The target is the S1 motif domain of transcription elongation factor Spt6 from Emericella nidulans.

Target sequence: GMVVPISIKSIRDDHIEGKLDCGVDALVGESEMTDRYDIPVRAIYSLHQTVPAKVMFLNRKTFTCNVSLR

Starting antibody Fv, numbered sequentially along each chain: VH: EVQLQQSGPELVKPGASVKMSCKASGYDLLFFFMHWVKQKPGQGLEWIGYITPYDGRTKYNEKFKGKATLTSDKSSSTAYMELSSLTSEDSAVYYCARLFSSKYWGQGTLVTVSA VL: DIVMTQSPATLSVTPGDRVSLSCRASQSISIFLHWYRQKSHESPRLLIKYANERLSGIPSRFSGSGSGSDFTLSINSVEPEDVGVYYCQNRSSGVVTFGSGTKLEIK

Co-folded model of the target and the binder:
Amino acid sequence: GMVVPISIKSIRDDHIEGKLDCGVDALVGESEMTDRYDIPVRAIYSLHQTVPAKVMFLNRKTFTCNVSLR
Amino acid sequence: EVQLQQSGPELVKPGASVKMSCKASGYDLLFFFMHWVKQKPGQGLEWIGYITPYDGRTKYNEKFKGKATLTSDKSSSTAYMELSSLTSEDSAVYYCARLFSSKYWGQGTLVTVSA
Amino acid sequence: DIVMTQSPATLSVTPGDRVSLSCRASQSISIFLHWYRQKSHESPRLLIKYANERLSGIPSRFSGSGSGSDFTLSINSVEPEDVGVYYCQNRSSGVVTFGSGTKLEIK
Repeated sequence: GMVVPISIKSIRDDHIEGKLDCGVDALVGESEMTDRYDIPVRAIYSLHQTVPAKVMFLNRKTFTCNVSLR
Repeated sequence: EVQLQQSGPELVKPGASVKMSCKASGYDLLFFFMHWVKQKPGQGLEWIGYITPYDGRTKYNEKFKGKATLTSDKSSSTAYMELSSLTSEDSAVYYCARLFSSKYWGQGTLVTVSA
Repeated sequence: DIVMTQSPATLSVTPGDRVSLSCRASQSISIFLHWYRQKSHESPRLLIKYANERLSGIPSRFSGSGSGSDFTLSINSVEPEDVGVYYCQNRSSGVVTFGSGTKLEIK
């Protein structure tokens, strides 16, 4: 539930990949990228952009977390 | 590989309810929209609504509010749709789909409402 | 609600023909228009997203154009396997709308 900054590393139409400052990989699933369905995701976000992200689920086995940009 | 496997055909009587399933495999269901679409024989596609399995958010086409109920079970990676108060107008093939960039659709569930 | 009107309803062609399928939205949807094809007894398949972006594996004879409210799917040399029903689709504010469909058949 905490909000942390992530750096965007990859933008795809159905997910975004990023990285937290601590080095953990962040995954933004399709439903969590935006509330704005009238704009392509790549028009909202840019590679290397830092954005606030809410932590939804942390997977300690893969060193990844699911985050929300909504 | 992502696959959406739907439950088998249903023959039901007017006034009854039916609940069908859509099992996702090869991918994490939780943070992606699962859409449902109706297609009457020989007719076009009609969007029913979606569910987000992680938190159960739903959005319905106004036409289907009160007719369709969308639910999901995170532990089994399965989404469900229940249709209530069936009439002959509900006879159709019903698809679950990850619309847009994933391009994955289930094979469809045929519902036949017959007296 | 957005209404998507496709024309013609049925298009009968000879292999090799260039064809154009029209989709008109009742209000501007910018580039949020996607094209699907449904072959007989199969589920629909996404062909083009965002009006003109062809998915991987879709033959180059398919192209999409348009923005705002008027969109076109073109097939520059129809092949027999292109038979099916073509649907345009929009998603706006979480609501999904499909067009009425255009049936493409070979004479």

All structures and binding changes described here come from computation, not from measurement.

## Variant 1

What does heavy-chain Phe31Trp do to the starting design, the first baseline?

It is predicted to boost binding and becomes the baseline. This CDR-H1 residue keeps its backbone hydrogen bonds to target Glu30 and Ser31 and its packing against target Glu32, Met56 and Asn66, but leaves target Gly29. The larger ring may cover that surface better, though no new contact accounts for the gain.

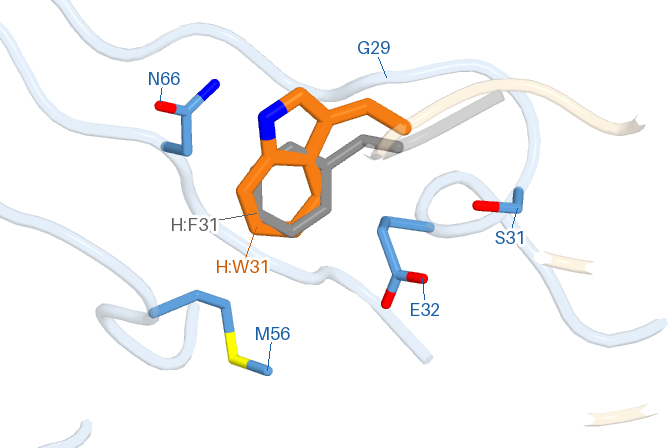
Heavy-chain Phe31Trp near target Gly29, Glu32, Met56 and Asn66, with the old side chain gray, the new one orange and target residues blue. These views use one predicted model apiece and draw its polar contacts as dashes; the description keeps to bonds found in a majority of the models.

## Variant 2

How does heavy-chain Phe32Lys + Phe33Ser fare in the same loop?

The pair is predicted to diminish binding sharply. In the baseline, Phe32 rests against target Asp14 and Glu30, while Phe33 lies against target Glu30, Ser31 and Tyr37. Without these rings, the antibody has no reliably modelled placement. Lysine might seem suited to the nearby acids, but the lost packing probably matters more.

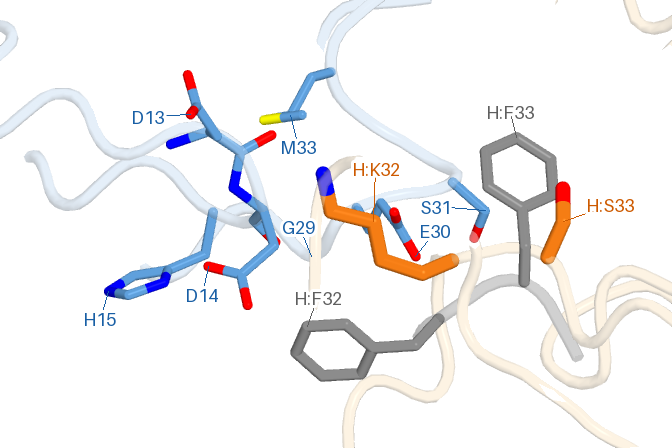
Heavy-chain Phe32Lys + Phe33Ser laid onto the earlier design's pose, near target Asp14, Glu30 and Ser31.

## Variant 3

What follows from heavy-chain Arg98Trp in CDR-H3?

This edit is predicted to diminish binding greatly. Arg98 forms a salt bridge with target Asp14, whereas tryptophan makes no lasting contact. A neutral ring apparently cannot replace the charge pairing.

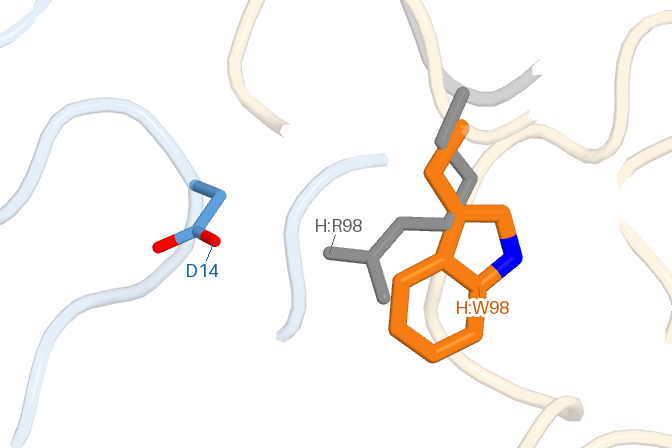
Heavy-chain Arg98Trp beside target Asp14.

## Variant 4

What happens with heavy-chain Phe33Trp + Ser101Gly and light-chain Tyr50Glu?

Together they are predicted to diminish binding severely, and the arrangement of the complex becomes uncertain. The edits enlarge the ring against target Glu30, Ser31 and Tyr37, remove the serine that hydrogen-bonds to target Asp14, and replace the tyrosine against target Pro40 and Arg42 with an acid. Any of them could be responsible.

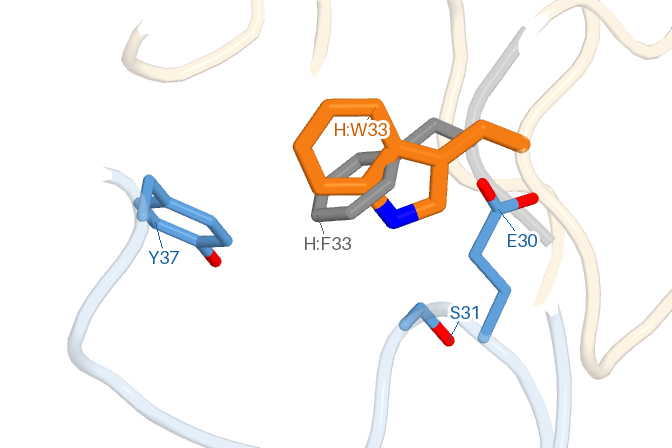
Heavy-chain Phe33Trp near target Glu30, Ser31 and Tyr37.

## Variant 5

How does heavy-chain Phe32His + Phe33Leu + Tyr50Trp compare with the baseline?

The combination is predicted to diminish binding. His32 retains target Glu30 but loses Asp14. Leu33 keeps the backbone hydrogen bond to target Glu30, yet packs only against target Ser31. In CDR-H2, Trp50 settles against target Tyr37, which the tyrosine only grazed, and heavy-chain Ser101 gains packing against target Asp14. These additions seem insufficient to offset the thinner CDR-H1 contact.

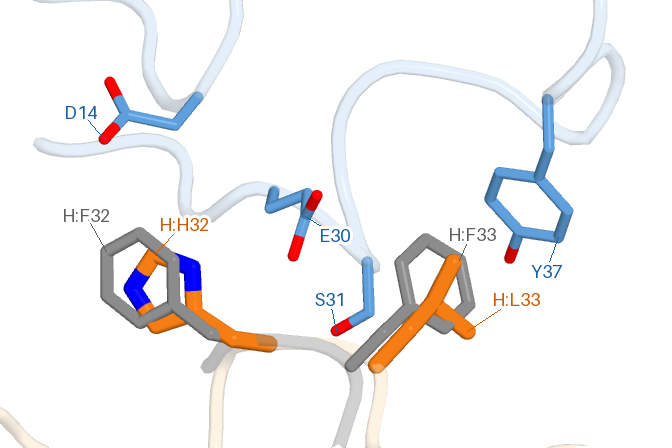
Heavy-chain Phe32His + Phe33Leu near target Asp14, Glu30, Ser31 and Tyr37.

## Variant 6

What is the effect of light-chain Tyr50Trp in CDR-L2?

Predicted binding stays about level, so the baseline stands. The tyrosine lies against target Pro40 and Arg42; tryptophan instead packs against target Asp13 and hydrogen-bonds to it. Heavy-chain Arg57 also loses a hydrogen bond to target Tyr37. Gains and losses may roughly cancel.

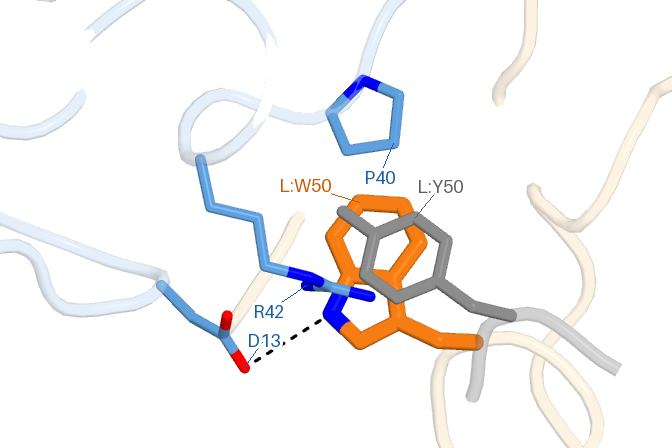
Light-chain Tyr50Trp among target Asp13, Pro40 and Arg42.

## Variant 7

What comes of heavy-chain Tyr54Arg + Arg57Phe in CDR-H2?

These edits are predicted to diminish binding substantially. Arg54 keeps the tyrosine's contact with target Met56 and forms a salt bridge with target Glu32, though near the like charge of target Arg70. Arg57 already had that bridge and that like-charged neighbor, along with packing against target Arg70 and a hydrogen bond to target Tyr37. Phe57 holds none of these contacts. Relocating the charge seems not to make up for what the original pair supplied.

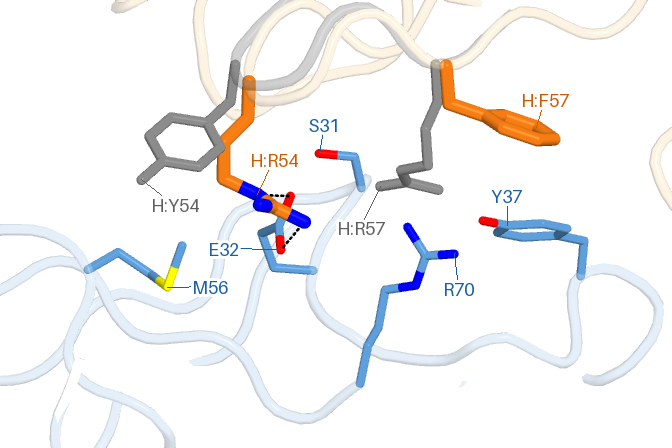
Heavy-chain Tyr54Arg + Arg57Phe near target Glu32, Tyr37, Met56 and Arg70.

## Variant 8

What does heavy-chain Phe33Val do on its own?

Valine here is predicted to diminish binding steeply. It still touches target Glu30, but loses the backbone hydrogen bond to it and the packing against target Ser31 and Tyr37. The antibody shifts: heavy-chain Phe32 meets target His15, while heavy-chain Trp31 loses a hydrogen bond to target Ser31 and contact with target Glu32. The ring at position 33 appears to seat the whole loop.

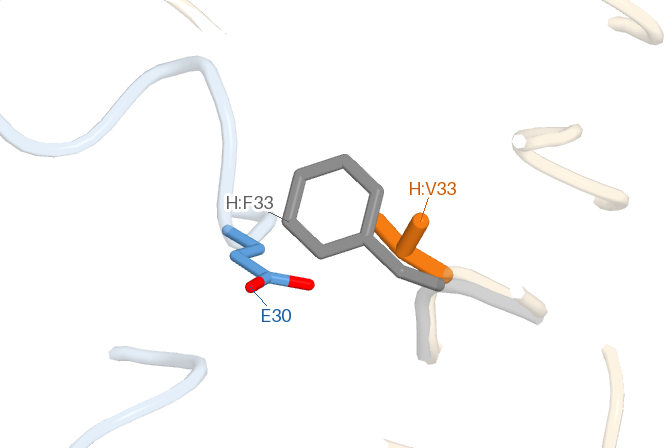
Heavy-chain Phe33Val beside target Glu30, with the old binder laid onto the new pose.

## Variant 9

How does light-chain Ser93Arg in CDR-L3 affect the complex?

It leaves predicted binding essentially unchanged and is not adopted. Like serine, arginine only brushes target Asp38. An opposite charge nearby seems to offer little when no salt bridge forms.

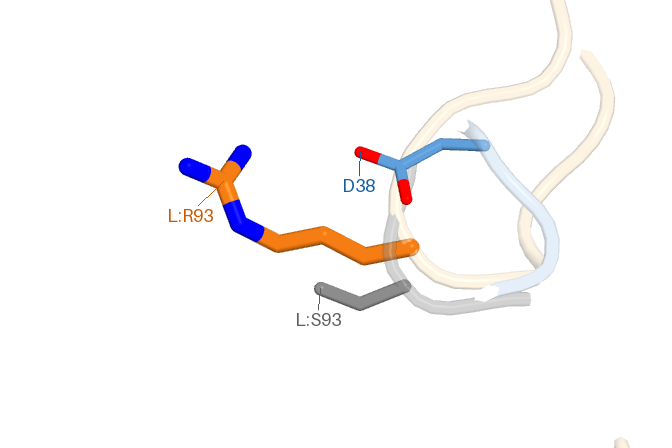
Light-chain Ser93Arg near target Asp38.

## Variant 10

And heavy-chain Ser101Lys in CDR-H3?

Lysine is predicted to diminish binding. It exchanges serine's hydrogen bond to target Asp14 for packing and a salt bridge with the same residue, so the contacts do not explain the loss. One possibility is crowding at an acid already paired with heavy-chain Arg98.

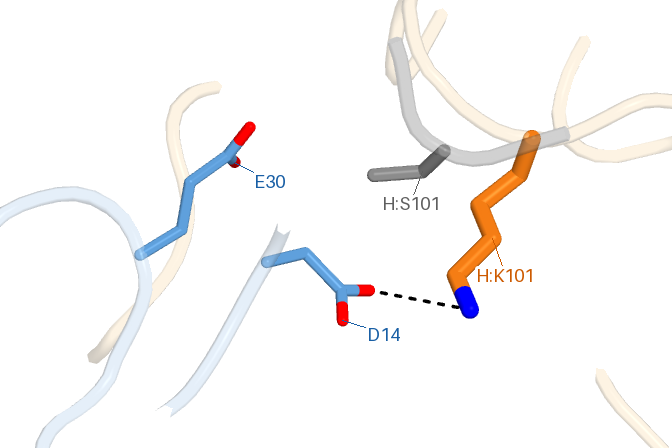
Heavy-chain Ser101Lys near target Asp14 and Glu30.

## Variant 11

What results from combining heavy-chain Thr52Val with light-chain Ser92Tyr?

The two are predicted to boost binding, and both join the baseline. In CDR-H2, valine preserves threonine's branched shape and its packing against target Ser31, with a methyl replacing the hydroxyl. In CDR-L3, tyrosine lies against target Asp38, which serine hardly reached. Heavy-chain Arg57 loses its hydrogen bond to target Tyr37. Better packing could explain the gain, but neither edit can be credited alone.

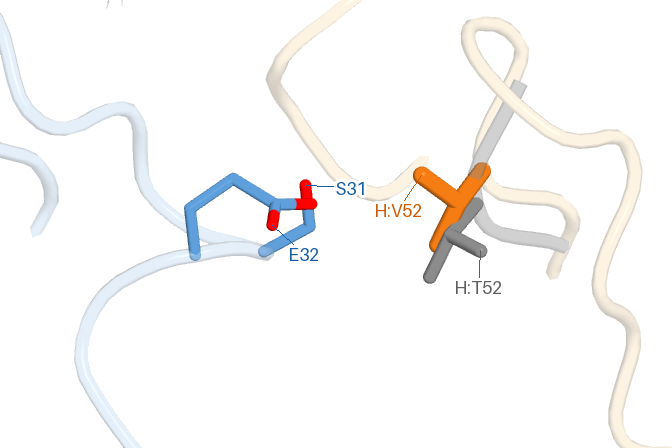
Heavy-chain Thr52Val near target Ser31 and Glu32.

## Variant 12

How does heavy-chain Trp31Phe with light-chain Phe32Val + Gly94Arg perform?

This set is predicted to boost binding and is carried forward whole. Heavy-chain Phe31 regains target Gly29 and keeps the backbone hydrogen bonds. In CDR-L1, Val32 retains target Asp38 but gives up target Tyr37, Ile39 and Pro40. In CDR-L3, Arg94 packs against target Tyr37, which glycine scarcely met, and forms a salt bridge with target Asp35, despite lying near target Arg70. That bridge is a plausible source of the gain, but the edits are not separated, so this does not show that phenylalanine beats tryptophan at heavy-chain position 31.

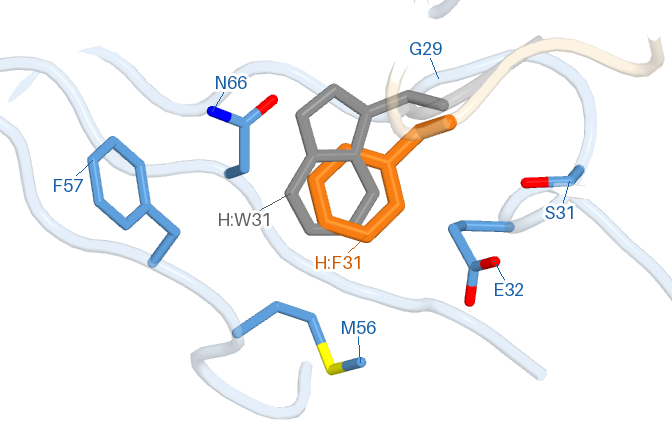
Heavy-chain Trp31Phe near target Gly29, Glu32, Met56 and Asn66.

## Variant 13

What do heavy-chain Arg98Gly and light-chain Ile31Thr do together?

They are predicted to diminish binding heavily. Gly98 loses the salt bridge to target Asp14, and Thr31 in CDR-L1 lacks isoleucine's contact with target Pro40. Packing against target Glu30, Asp38 and Pro40 weakens elsewhere too. Losing the bridge is a likely cause, given variant 3, though the light-chain edit may contribute.

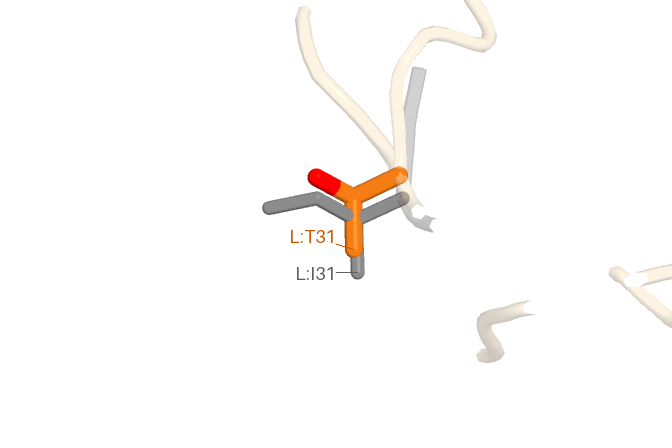
Light-chain Ile31Thr, with the old binder laid onto the new pose and no target residue close enough to draw.

## Variant 14

Where does heavy-chain Val52Ser lead?

The edit is predicted to diminish binding by a wide margin. Serine only skims target Ser31, and heavy-chain Phe31 loses a hydrogen bond to that residue along with its packing against target Glu32 and Met56. Since threonine and valine both fill this spot, branched bulk probably matters more than polarity.

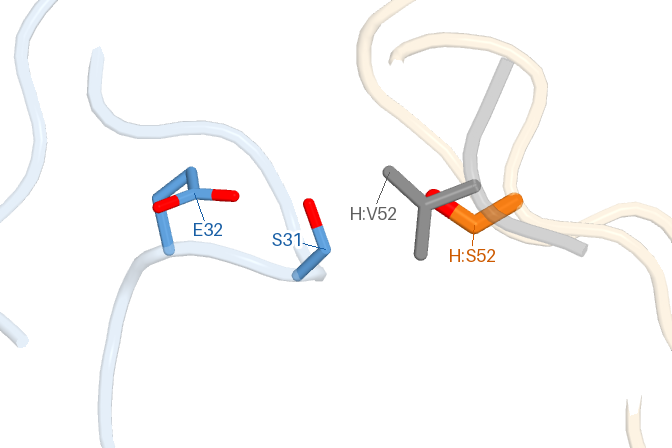
Heavy-chain Val52Ser near target Ser31 and Glu32.

## Variant 15

What about heavy-chain Phe100Leu with light-chain Tyr92Leu + Ser93Tyr?

This variant is predicted to diminish binding. Leu100 in CDR-H3 loses phenylalanine's faint contacts with target Asp13, Asp14 and Glu30. Leu92 still packs against target Asp38, and Tyr93, like serine, only grazes target Tyr37. Light-chain Arg91 loses its packing against target Tyr37. These modest changes single out no cause.

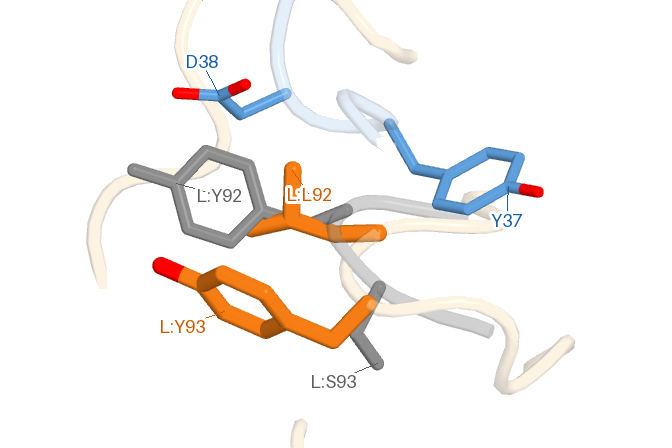
Light-chain Tyr92Leu + Ser93Tyr near target Tyr37 and Asp38.

## Variant 16

How does heavy-chain Phe33Leu + Val52Ala turn out?

The pair is predicted to diminish binding strongly. Leu33 holds target Glu30 but loses target Ser31 and Tyr37, and Ala52 hardly reaches target Ser31. Heavy-chain Phe31 loses its hydrogen bonds to that serine as well. New contacts with target Leu27, Phe57 and Tyr37 elsewhere do not appear to compensate. As in variants 8 and 14, less bulk here seems to unsettle CDR-H1.

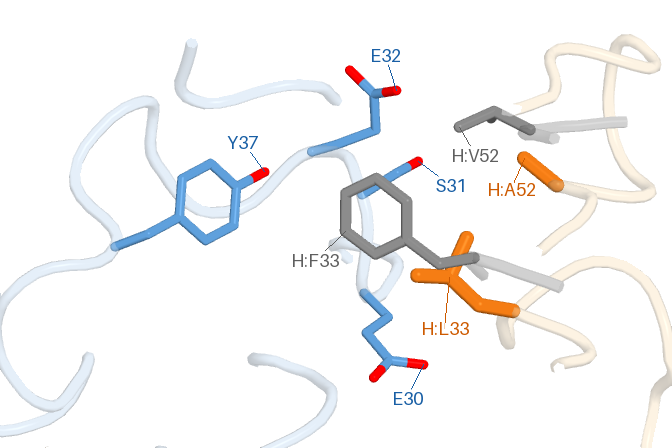
Heavy-chain Phe33Leu + Val52Ala near target Glu30, Ser31, Glu32 and Tyr37.

## What the target wants

The best design is variant 12, which differs from the start by heavy-chain Thr52Val and light-chain Phe32Val + Ser92Tyr + Gly94Arg. It is predicted to boost binding greatly over the starting antibody, with a confidently modelled interface.

Final sequence: VH: EVQLQQSGPELVKPGASVKMSCKASGYDLLFFFMHWVKQKPGQGLEWIGYIVPYDGRTKYNEKFKGKATLTSDKSSSTAYMELSSLTSEDSAVYYCARLFSSKYWGQGTLVTVSA VL: DIVMTQSPATLSVTPGDRVSLSCRASQSISIVLHWYRQKSHESPRLLIKYANERLSGIPSRFSGSGSGSDFTLSINSVEPEDVGVYYCQNRYSRVVTFGSGTKLEIK

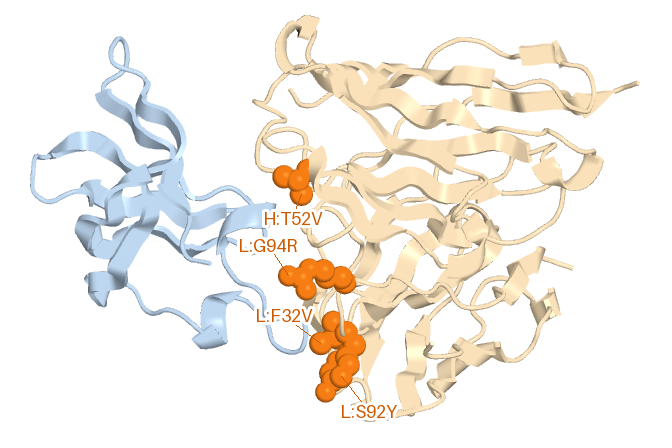
The final complex, with the target pale blue, the binder pale orange and side chains that differ from the start as orange spheres.

The predictions favor a close fit around target Glu30 and Ser31. On the heavy chain, that means phenylalanine or tryptophan at 31, phenylalanine at 33 and a branched side chain such as valine at 52, which together appear to support the backbone hydrogen bonds. Heavy-chain Arg98 is favored opposite target Asp14, with serine preferred to lysine at 101. Heavy-chain Phe32, Tyr54 and Arg57 also look worth keeping, although they were changed only in combinations.

On the light chain, the favored design places Tyr92 against target Asp38 and Arg94 against target Asp35 and Tyr37, with neither contribution isolated. Light-chain position 50 tolerates tryptophan, and 93 tolerates arginine.

The predictions argue against shrinking heavy-chain positions 33 or 52, removing heavy-chain Arg98, or adding positive charge merely because a target acid is nearby.